Our target is the Mth938-like domain-containing protein from Hyphomicrobiales.

Target sequence: MSHRGSILATPSGVRKWPVTSFAEVTEDSLRPVIDEAGTIDFLLVGTGPDIAFFPPALREALKAAGITVEAMATGAAARTYNVLVAEERRVAAALIAVD

Starting binder, the first parent: SEKVRRRTLKKAIKIIKALKIVKKLVEKNKGKLKKKEVTYLRIQIRNLESSAPSVLKEPVKFFPLFKVMFQDLVDNYKNYMAAN

Modelled complex:
């Protein structure tokens, strides 16, 4: 039985993301993405069942690392990620679980 | 190549023009939509508008994401209108 929860997908792999709600997202929680910044153009953030506004300070921190952030509801983020991976784009995803 | 860049730029400009139309339609028809749906569409539109300068400057890099974001906006608008 697989565990369902939030995930981080980066060029190096997919892993469990110990973040259960969008309010918990911090620069530290996104450290694995920032650590791979040289290989990532876009971070897709799935904010849960509804779209939420991505914090400007965090957006600027990722932009400083060369990563453009786009936030959307988790379902849309997952679908967008799959399309961009299939097109071999340099994309990561941070997906808040929906239950 | 410069040919790919120019073709991609033309596609991006076409989407930016269409985005202006979708924005007007959302505002015109907001009374037919749930408040949460209008809020969602407005955030999607703002994100696309914020991305437009980047896609115009570096279309080959940014257009794939820009295109998918726009398609999601259009799909959501159509689905919300059909459901209400």
């Amino acid at each position: 039985m697989s565990h369902r929860g939030s995930i981080l997908a980066t060029p190096s792999g997919v892993r469990k993301w110990p973040v259960t709600s969008f309010a918990e997202v911090t620069e530290d929680s996104l450290r694995p993405v920032i650590d791979e910044a040289g290989t990532i153009d876009f971070l897709l953030v799935g904010t849960g069942p509804d779209i939420a506004f991505f914090p400007p300070a965090l957006r600027e921190a990722l932009k400083a690392a060369g990563i453009t952030v786009e936030a959307m509801a988790t379902g849309a983020a997952a679908r967008t990620y799959n399309v961009l991976v299939a097109e071999e784009r340099r994309v990561a995803a941070a997906l808040i679980a929906v239950d | 190549s410069e040919k790919v860049r120019r073709r991609t730029l033309k596609k991006a400009i076409k989407i930016i023009k269409a985005l202006k139309i979708v924005k007007k339609l959302v505002e015109k028809n907001k009374g037919k939509l749930k408040k949460k749906e209008v809020t969602y569409l407005r955030i999607q539109i703002r994100n696309l508008e914020s991305s437009a300068p980047s896609v115009l400057k570096e279309p080959v890099k940014f257009f794939p994401l820009f295109k998918v974001m726009f398609q999601d906006l259009v799909d959501n608008y159509k689905n919300y209108m059909a459901a209400n």

Every structure and every binding result I describe is computed; none has been measured.

The first mutant carries glutamate in place of Asp72. This residue sits on the binder's third helix, where the aspartate forms a salt bridge with the target's Arg79. The binder with this substitution should, by prediction, bind the target less avidly than the parent. Glu72 keeps the salt bridge and also rests on the target's Ala76, while the binder's Leu65 loses its contact with the target's Leu44. The charge is unchanged, so the likely issue is the longer side chain. The parent stays as it is.

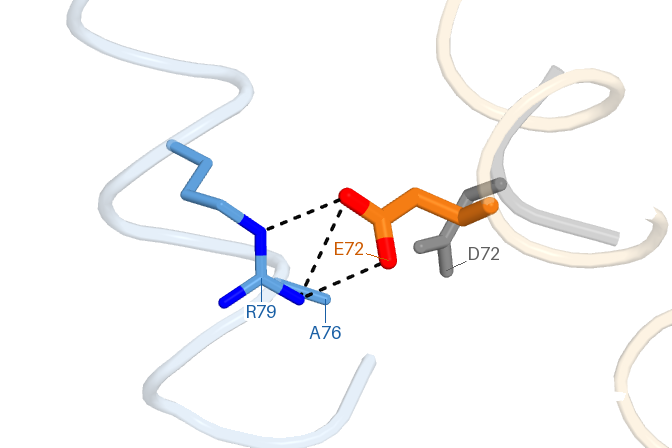
The new Glu72 is orange, the old Asp72 gray, and the target's Ala76 and Arg79 blue. Here and below, any dashes link polar atoms that lie close in one sampled model; the description keeps to bonds found in a majority of the models.

Next, glutamine in place of Tyr40, on the second helix. The tyrosine lies against the target's Ile51 and Ala73, and its side chain hydrogen-bonds to the backbone of Ala73. Of the two, parent and mutant, the better predicted binder is the mutant, by a wide margin. Gln40 contacts the target's Asp50 and Ile51 and hydrogen-bonds to the backbone of Ile51. Elsewhere, the backbone of the binder's Val60 gains a hydrogen bond to the target's Arg89. My inference is that a slimmer, non-aromatic side chain suits this spot better. Gln40 goes into the new parent.

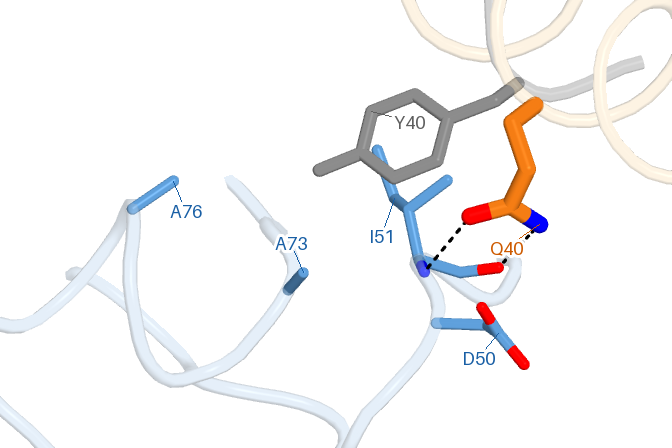
Glutamine replaces Tyr40 near the target's Asp50, Ile51, Ala73 and Ala76.

Now a double mutant: asparagine in place of Glu2, and leucine in place of Ser51. Glu2, on the first helix, has no steady contact with the target. Ser51, on the second, hydrogen-bonds to the target's Glu70. The thing to know about this pair is that it is predicted to strengthen the interaction with the target. Yet Asn2 still makes no steady contact, Leu51 only grazes the target's Thr68 and Glu70, and the binder's Leu65 lets go of the target's Leu44 and Glu70. The contacts don't explain the gain, and we can't divide it between the two substitutions. Both are carried forward.

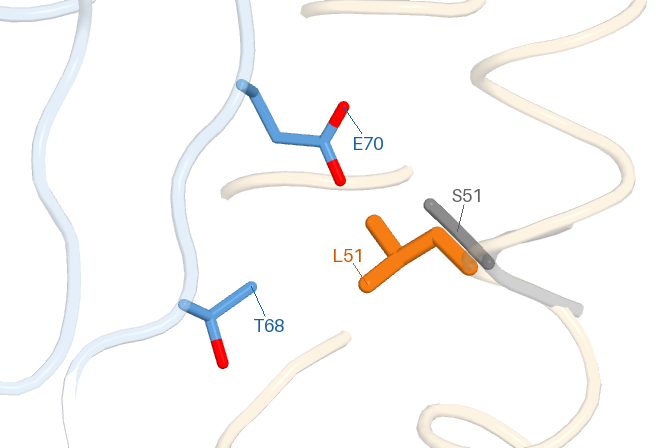
Leucine replaces Ser51 beside the target's Thr68 and Glu70.

From that parent, we take leucine in place of Phe62 and asparagine in place of Asp72, both on the third helix. Phe62 lies against the target's Phe42 and Thr68; Asp72 still pairs with Arg79. There is reason to expect, from the model, that the double substitution makes binding to the target weaker. Leu62 keeps both of its neighbors, while Asn72 swaps the salt bridge for a hydrogen bond to the target's Thr80. Contacts by the binder's Val60, Leu65 and Met69 also thin out. Losing an aromatic ring and a negative charge may both matter, but this mutant can't separate them. The parent is kept.

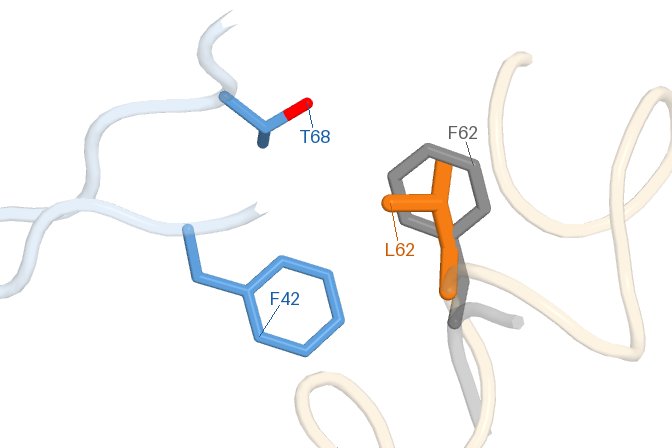
Leucine replaces Phe62 next to the target's Phe42 and Thr68.

The next mutant has glutamate in place of Lys61 and histidine in place of Phe62. Lys61 lies along the target's Asp41 and forms a salt bridge with it; Phe62 covers Phe42 and Thr68. Under this pair, predicted binding to the target is much worse. Glu61 only skims the target's Phe42 and Arg89, and His62 keeps Phe42 but not Thr68. A plausible reason is charge: a negative side chain can't pair with Asp41. The histidine may contribute too. Neither substitution is kept.

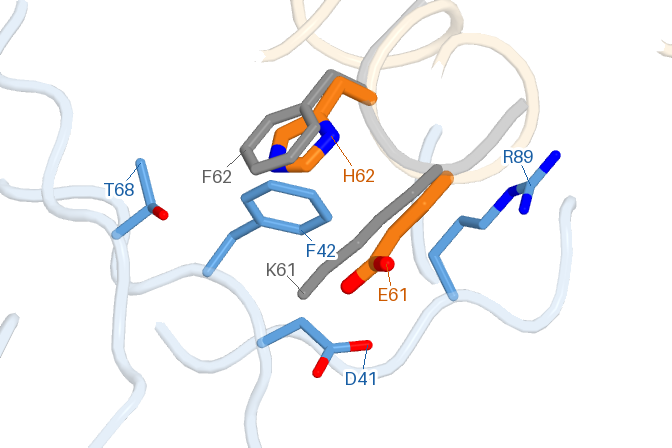
Glutamate replaces Lys61 and histidine replaces Phe62 near the target's Asp41, Phe42, Thr68 and Arg89.

Then come aspartate in place of Arg46, on the second helix, and threonine in place of Pro64, on the third. Arg46 leans on the target's Phe53, and Pro64 on the target's Arg89. This mutant binds the target better, probably, as the model sees it. Asp46 has no steady contact at all. Thr64 reaches the target's Leu84 and Glu87 and hydrogen-bonds to Glu87. Some contacts go: Gln40 loses its hydrogen bond to the backbone of Ile51, and Leu65 its touch on Leu84. The new polar contact at Glu87 may help, but the pair was never split. Both substitutions join the parent.

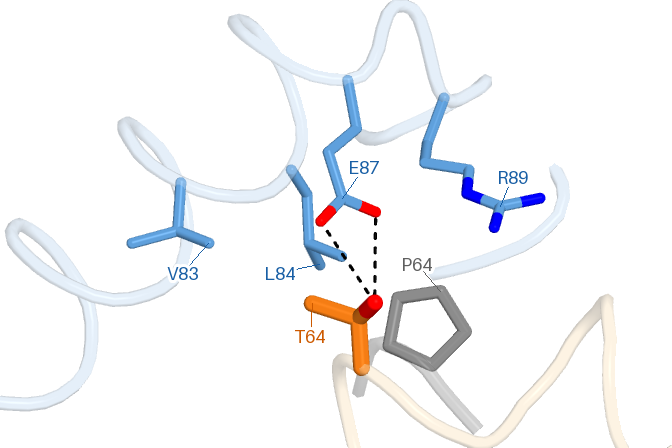
Threonine replaces Pro64 near the target's Val83, Leu84, Glu87 and Arg89.

On this parent, we try lysine in place of Leu51 and methionine in place of Leu65. Leu51 grazes Thr68 and Glu70, and Leu65 lies on the target's Phe42. The binder with these two substitutions should bind the target far less avidly than the parent, according to the prediction. The binder now docks differently: Lys51 contacts the target's Ile51 and Phe53 and hydrogen-bonds to the backbones of Ala52 and Ala71, while Met65 moves onto Phe53. With the whole pose changed, we can't assign blame to either residue. The parent stands.

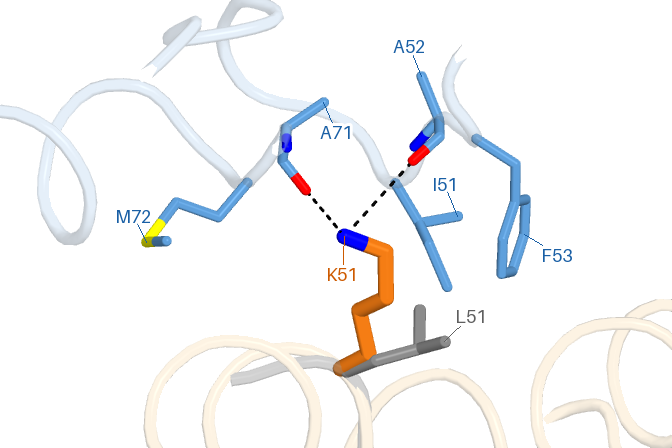
Lysine replaces Leu51, with the old binder laid onto the new pose, near the target's Ile51, Ala52, Phe53, Ala71 and Met72.

Another pair: arginine in place of Lys61, and isoleucine in place of Leu65. The lysine lies along Asp41 and pairs with it; the leucine covers Phe42. Of the two, parent and mutant, the better predicted binder of the target is the parent. Arg61 holds the salt bridge but loses the closer packing, and Ile65 actually touches more, adding the target's Leu44 and Glu70 to Phe42. Those contacts don't account for the drop, and the two changes remain entangled. We go on with the same parent.

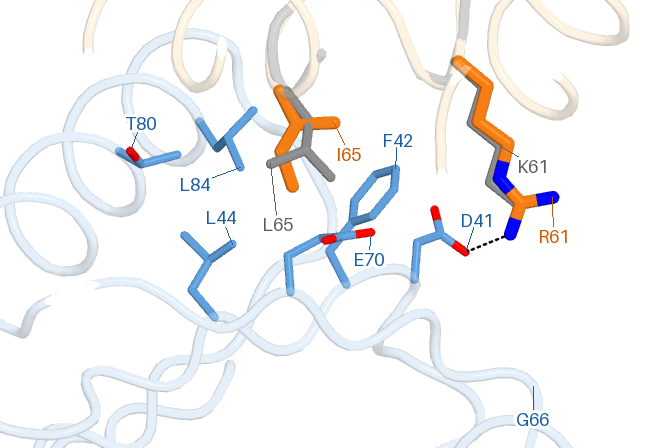
Arginine replaces Lys61 and isoleucine replaces Leu65 near the target's Asp41, Phe42, Leu44, Gly66, Glu70, Thr80 and Leu84.

A single substitution now: phenylalanine in place of Met69, on the third helix. The methionine lies against the target's Glu70 and Met72. The thing to know about this change is that it is predicted to weaken the interaction with the target severely. Phe69 keeps both neighbors and adds Leu44, but the binder's Asp72 drops its salt bridge with Arg79 and turns to Met72. Perhaps the rigid aromatic ring fits less comfortably than flexible methionine. The methionine stays.

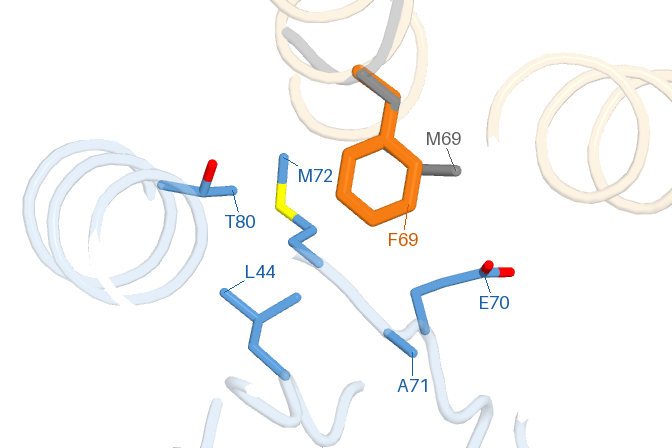
Phenylalanine replaces Met69 near the target's Leu44, Glu70, Ala71, Met72 and Thr80.

Next, glutamate in place of Leu51 and leucine in place of Val60. Leu51 skims Thr68 and Glu70; Val60, on the third helix, uses its backbone to hydrogen-bond to Arg89. There is reason to expect, on the model's evidence, that this pair makes binding to the target much weaker. Glu51 sits close to the target's Glu70, and Leu60 merely brushes Arg89, without the hydrogen bond. Two negative charges near each other probably repel, though the change at position 60 may share the cost. Neither goes forward.

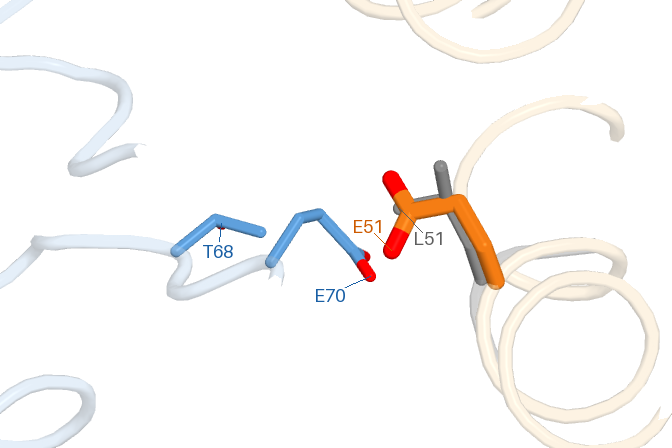
Glutamate replaces Leu51 near the target's Thr68 and Glu70.

This mutant puts tyrosine in place of Gln40, restoring the original residue, and arginine in place of Met69. Gln40 covers the target's Asp50 and Ile51; Met69 covers Glu70 and Met72. Under the two together, predicted binding to the target is far worse. Tyr40 keeps only Ile51. Arg69 touches Met72 and Thr80, with a hydrogen bond to Thr80, but leaves Glu70. Tyrosine was already the weaker choice at 40 when tested alone, so it may well contribute; the arginine's share is unknown. The parent holds.

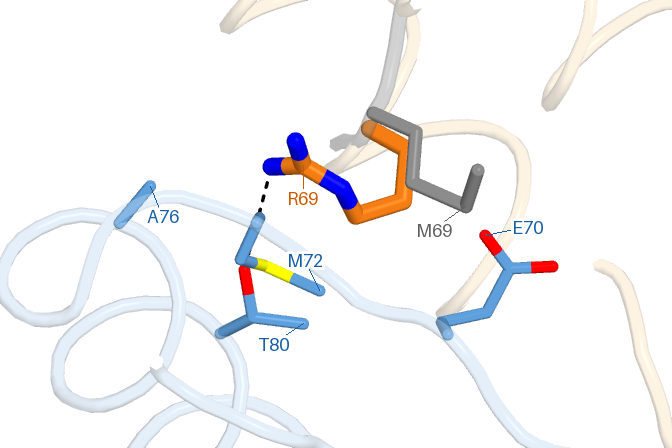
Arginine replaces Met69 near the target's Glu70, Met72, Ala76 and Thr80.

Alone this time, alanine in place of Asn47, on the second helix. The asparagine's side chain hydrogen-bonds to the backbone of the target's Ala71. The mutant binds the target much worse, probably; that is the prediction. Ala47 rests on the target's Met72 instead, and the binder's Met69 loses that same residue. Alanine has no polar group to offer the strand's backbone, which is likely part of the cost. Asn47 remains.

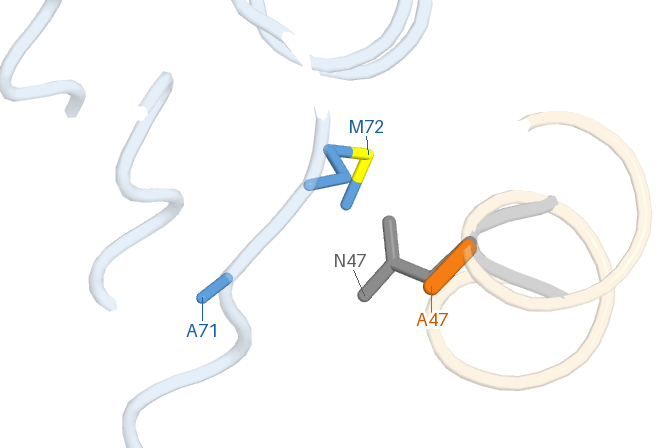
Alanine replaces Asn47, with the old binder laid onto the new pose, near the target's Ala71 and Met72.

Now asparagine twice: in place of Gln40 and in place of Asp72. Gln40 lies on Asp50 and Ile51, and Asp72 pairs with Arg79. The binder with both should bind the target about as avidly as the parent, by the model's reckoning. Asn40 hydrogen-bonds to Asp50 and still covers Ile51, while Asn72 has only fleeting contacts and no salt bridge. Either both changes are mild or one offsets the other. With no gain, the parent is unchanged.

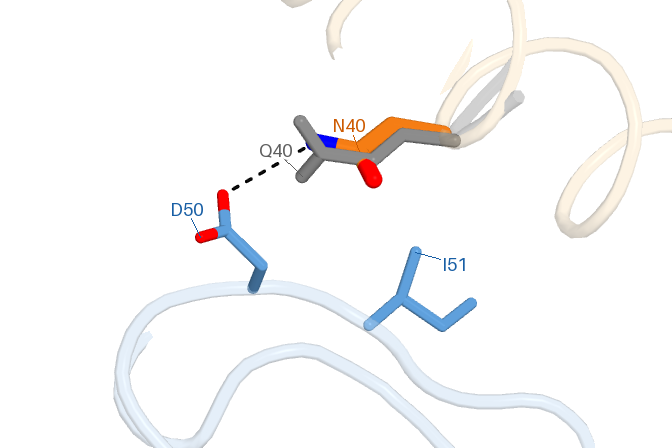
Asparagine replaces Gln40 near the target's Asp50 and Ile51.

Leucine in place of Phe62 returns, this time with glycine in place of Val68, also on the third helix. Phe62 covers Phe42 and Thr68, and Val68 touches the target's Thr80. Of the two, parent and mutant, the better predicted binder is the parent, by far. The model can't settle on how this mutant docks, so there are no new contacts to read. Both substitutions trim nonpolar bulk, which may be the trouble. Both are dropped.

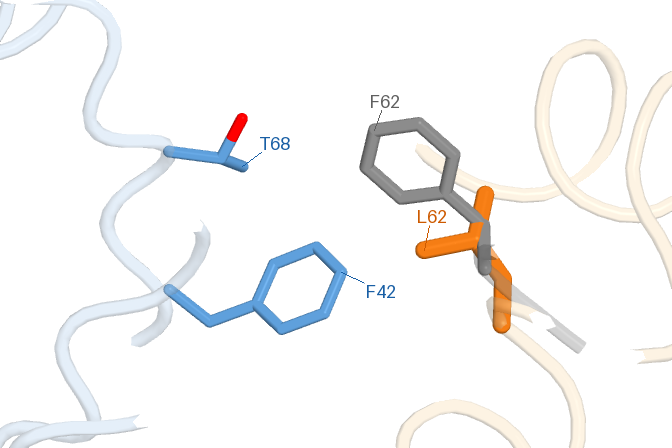
Leucine replaces Phe62 near the target's Phe42 and Thr68.

Next, phenylalanine in place of Leu51 and isoleucine in place of Thr64. Leu51 grazes Thr68 and Glu70; Thr64 covers Leu84 and Glu87 and hydrogen-bonds to Glu87. The thing to know about this pair is that it is predicted to weaken the interaction with the target. Phe51 makes firmer contact with Thr68 and Glu70, and Ile64 keeps its neighbors but not the hydrogen bond, which its side chain can't form. That loss may contribute, though the pair is unresolved. The parent continues.

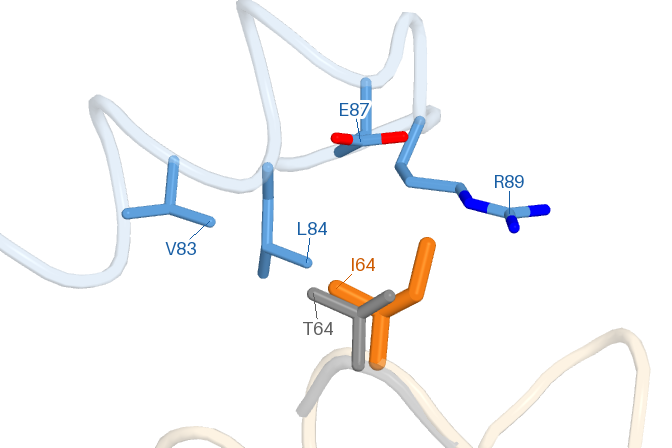
Isoleucine replaces Thr64 near the target's Val83, Leu84, Glu87 and Arg89.

Back to position 40, with leucine in place of Gln40, which lies on Asp50 and Ile51. There is reason to expect, from the prediction, that this makes binding to the target neither stronger nor weaker. Leu40 covers the same two residues. Asn47's hydrogen bond and Asp72's salt bridge both vanish from the model, yet the result holds, so neither contact alone tells the whole story. Leucine is close to glutamine in size, which may be why it substitutes well. The parent keeps its glutamine.

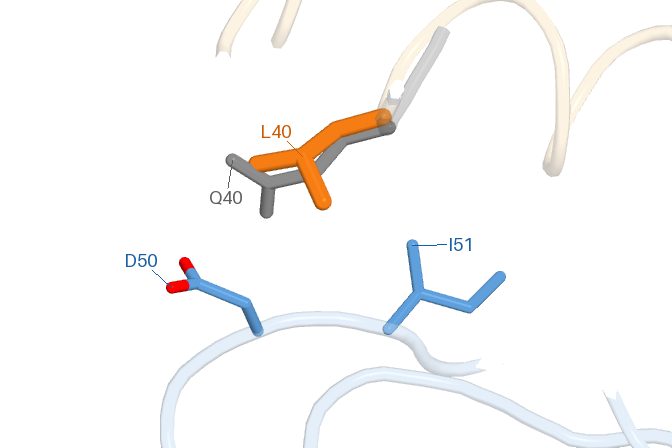
Leucine replaces Gln40 near the target's Asp50 and Ile51.

Then glutamine in place of Asn47 and lysine in place of Thr64. Asn47 hydrogen-bonds to the backbone of Ala71; Thr64 covers Leu84 and Glu87, with its hydrogen bond to Glu87. Under this pair, predicted binding to the target is worse. But Gln47 keeps its hydrogen bond, and Lys64 gains Val83 and a salt bridge with Glu87. Only Val60's backbone hydrogen bond to Arg89 is lost. The contacts don't offer a convincing reason. Neither change is adopted.

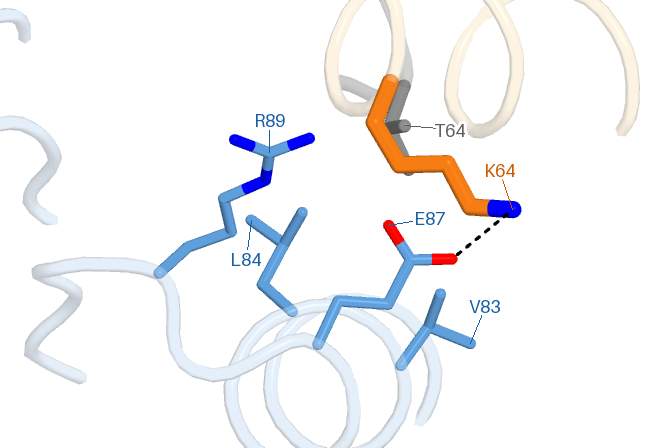
Lysine replaces Thr64 near the target's Val83, Leu84, Glu87 and Arg89.

Here we have lysine in place of Gln44, on the second helix, where the glutamine lies against the target's Ile51. The mutant binds the target about equally, probably, if the model is right. Lys44 covers Ile51 just as before, although the Asn47 and Asp72 contacts disappear again. The long, flexible part of lysine can plausibly do glutamine's job here. The parent is retained.

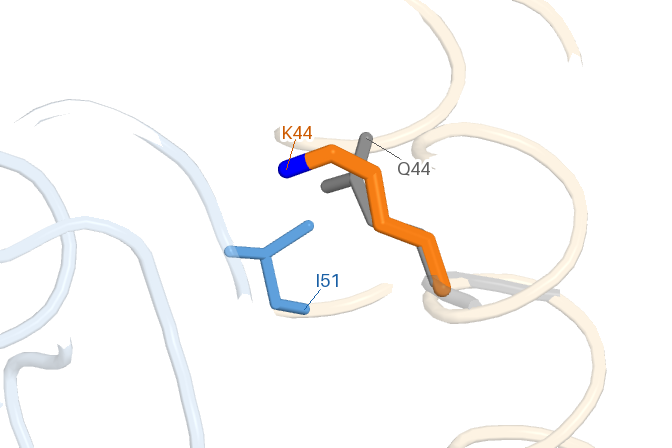
Lysine replaces Gln44 near the target's Ile51.

And leucine in place of Phe62 together with phenylalanine in place of Leu65. Phe62 covers Phe42 and Thr68, and Leu65 shares Phe42. The binder with this swap should bind the target far less avidly than the parent, the model predicts. Again it finds no docking it can trust, so the contacts can't say why. The pair keeps the same side chains overall but exchanges their places, which hints that their arrangement matters. The parent survives.

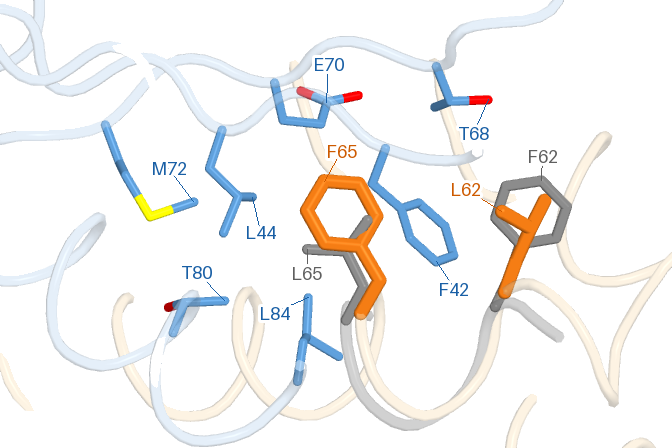
Leucine replaces Phe62 and phenylalanine replaces Leu65 near the target's Phe42, Leu44, Thr68, Glu70, Met72, Thr80 and Leu84.

That was the last mutant. The best design carries Asn2, Gln40, Asp46, Leu51 and Thr64, and is predicted to bind far better than the starting binder.

Final sequence: SNKVRRRTLKKAIKIIKALKIVKKLVEKNKGKLKKKEVTQLRIQIDNLESLAPSVLKEPVKFFTLFKVMFQDLVDNYKNYMAAN

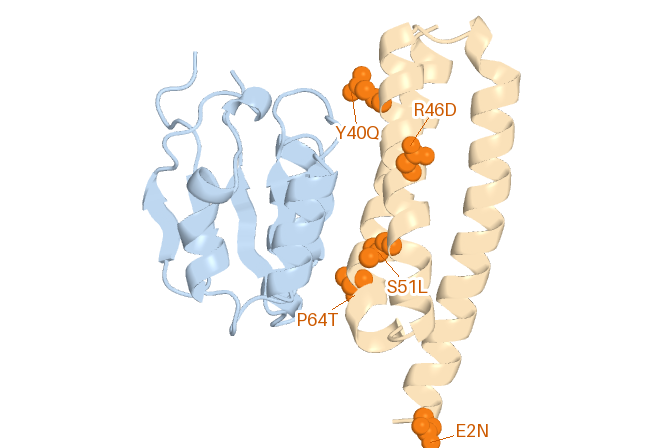
The whole final complex shows the target in pale blue and the binder in pale orange, with the side chains that differ from the start as orange spheres.

So what does this target want from a binder? The predictions favor two neighboring helices. On the second, position 40 wants a modest, non-aromatic side chain over the target's Asp50 and Ile51: glutamine or leucine serves, asparagine seems to, and tyrosine is best avoided. Position 44 accepts glutamine or lysine. Keep asparagine at 47; alanine is costly there. At 51 leucine is the safest choice, and both mutants with a charge there did badly, though each carried a second change.

On the third helix, the predictions favor lysine at 61, facing the target's Asp41, and phenylalanine at 62, over Phe42 and Thr68. Every mutant that altered Phe62 lost ground, always in company. Threonine at 64, leucine at 65 and valine at 68 are worth keeping on similar, unseparated evidence. Methionine at 69 looks important: phenylalanine alone hurts badly. At 72, aspartate is preferred to glutamate, while asparagine remains an open question.

Finally, don't simply add contacts. Several mutants gained them and were still predicted to bind worse.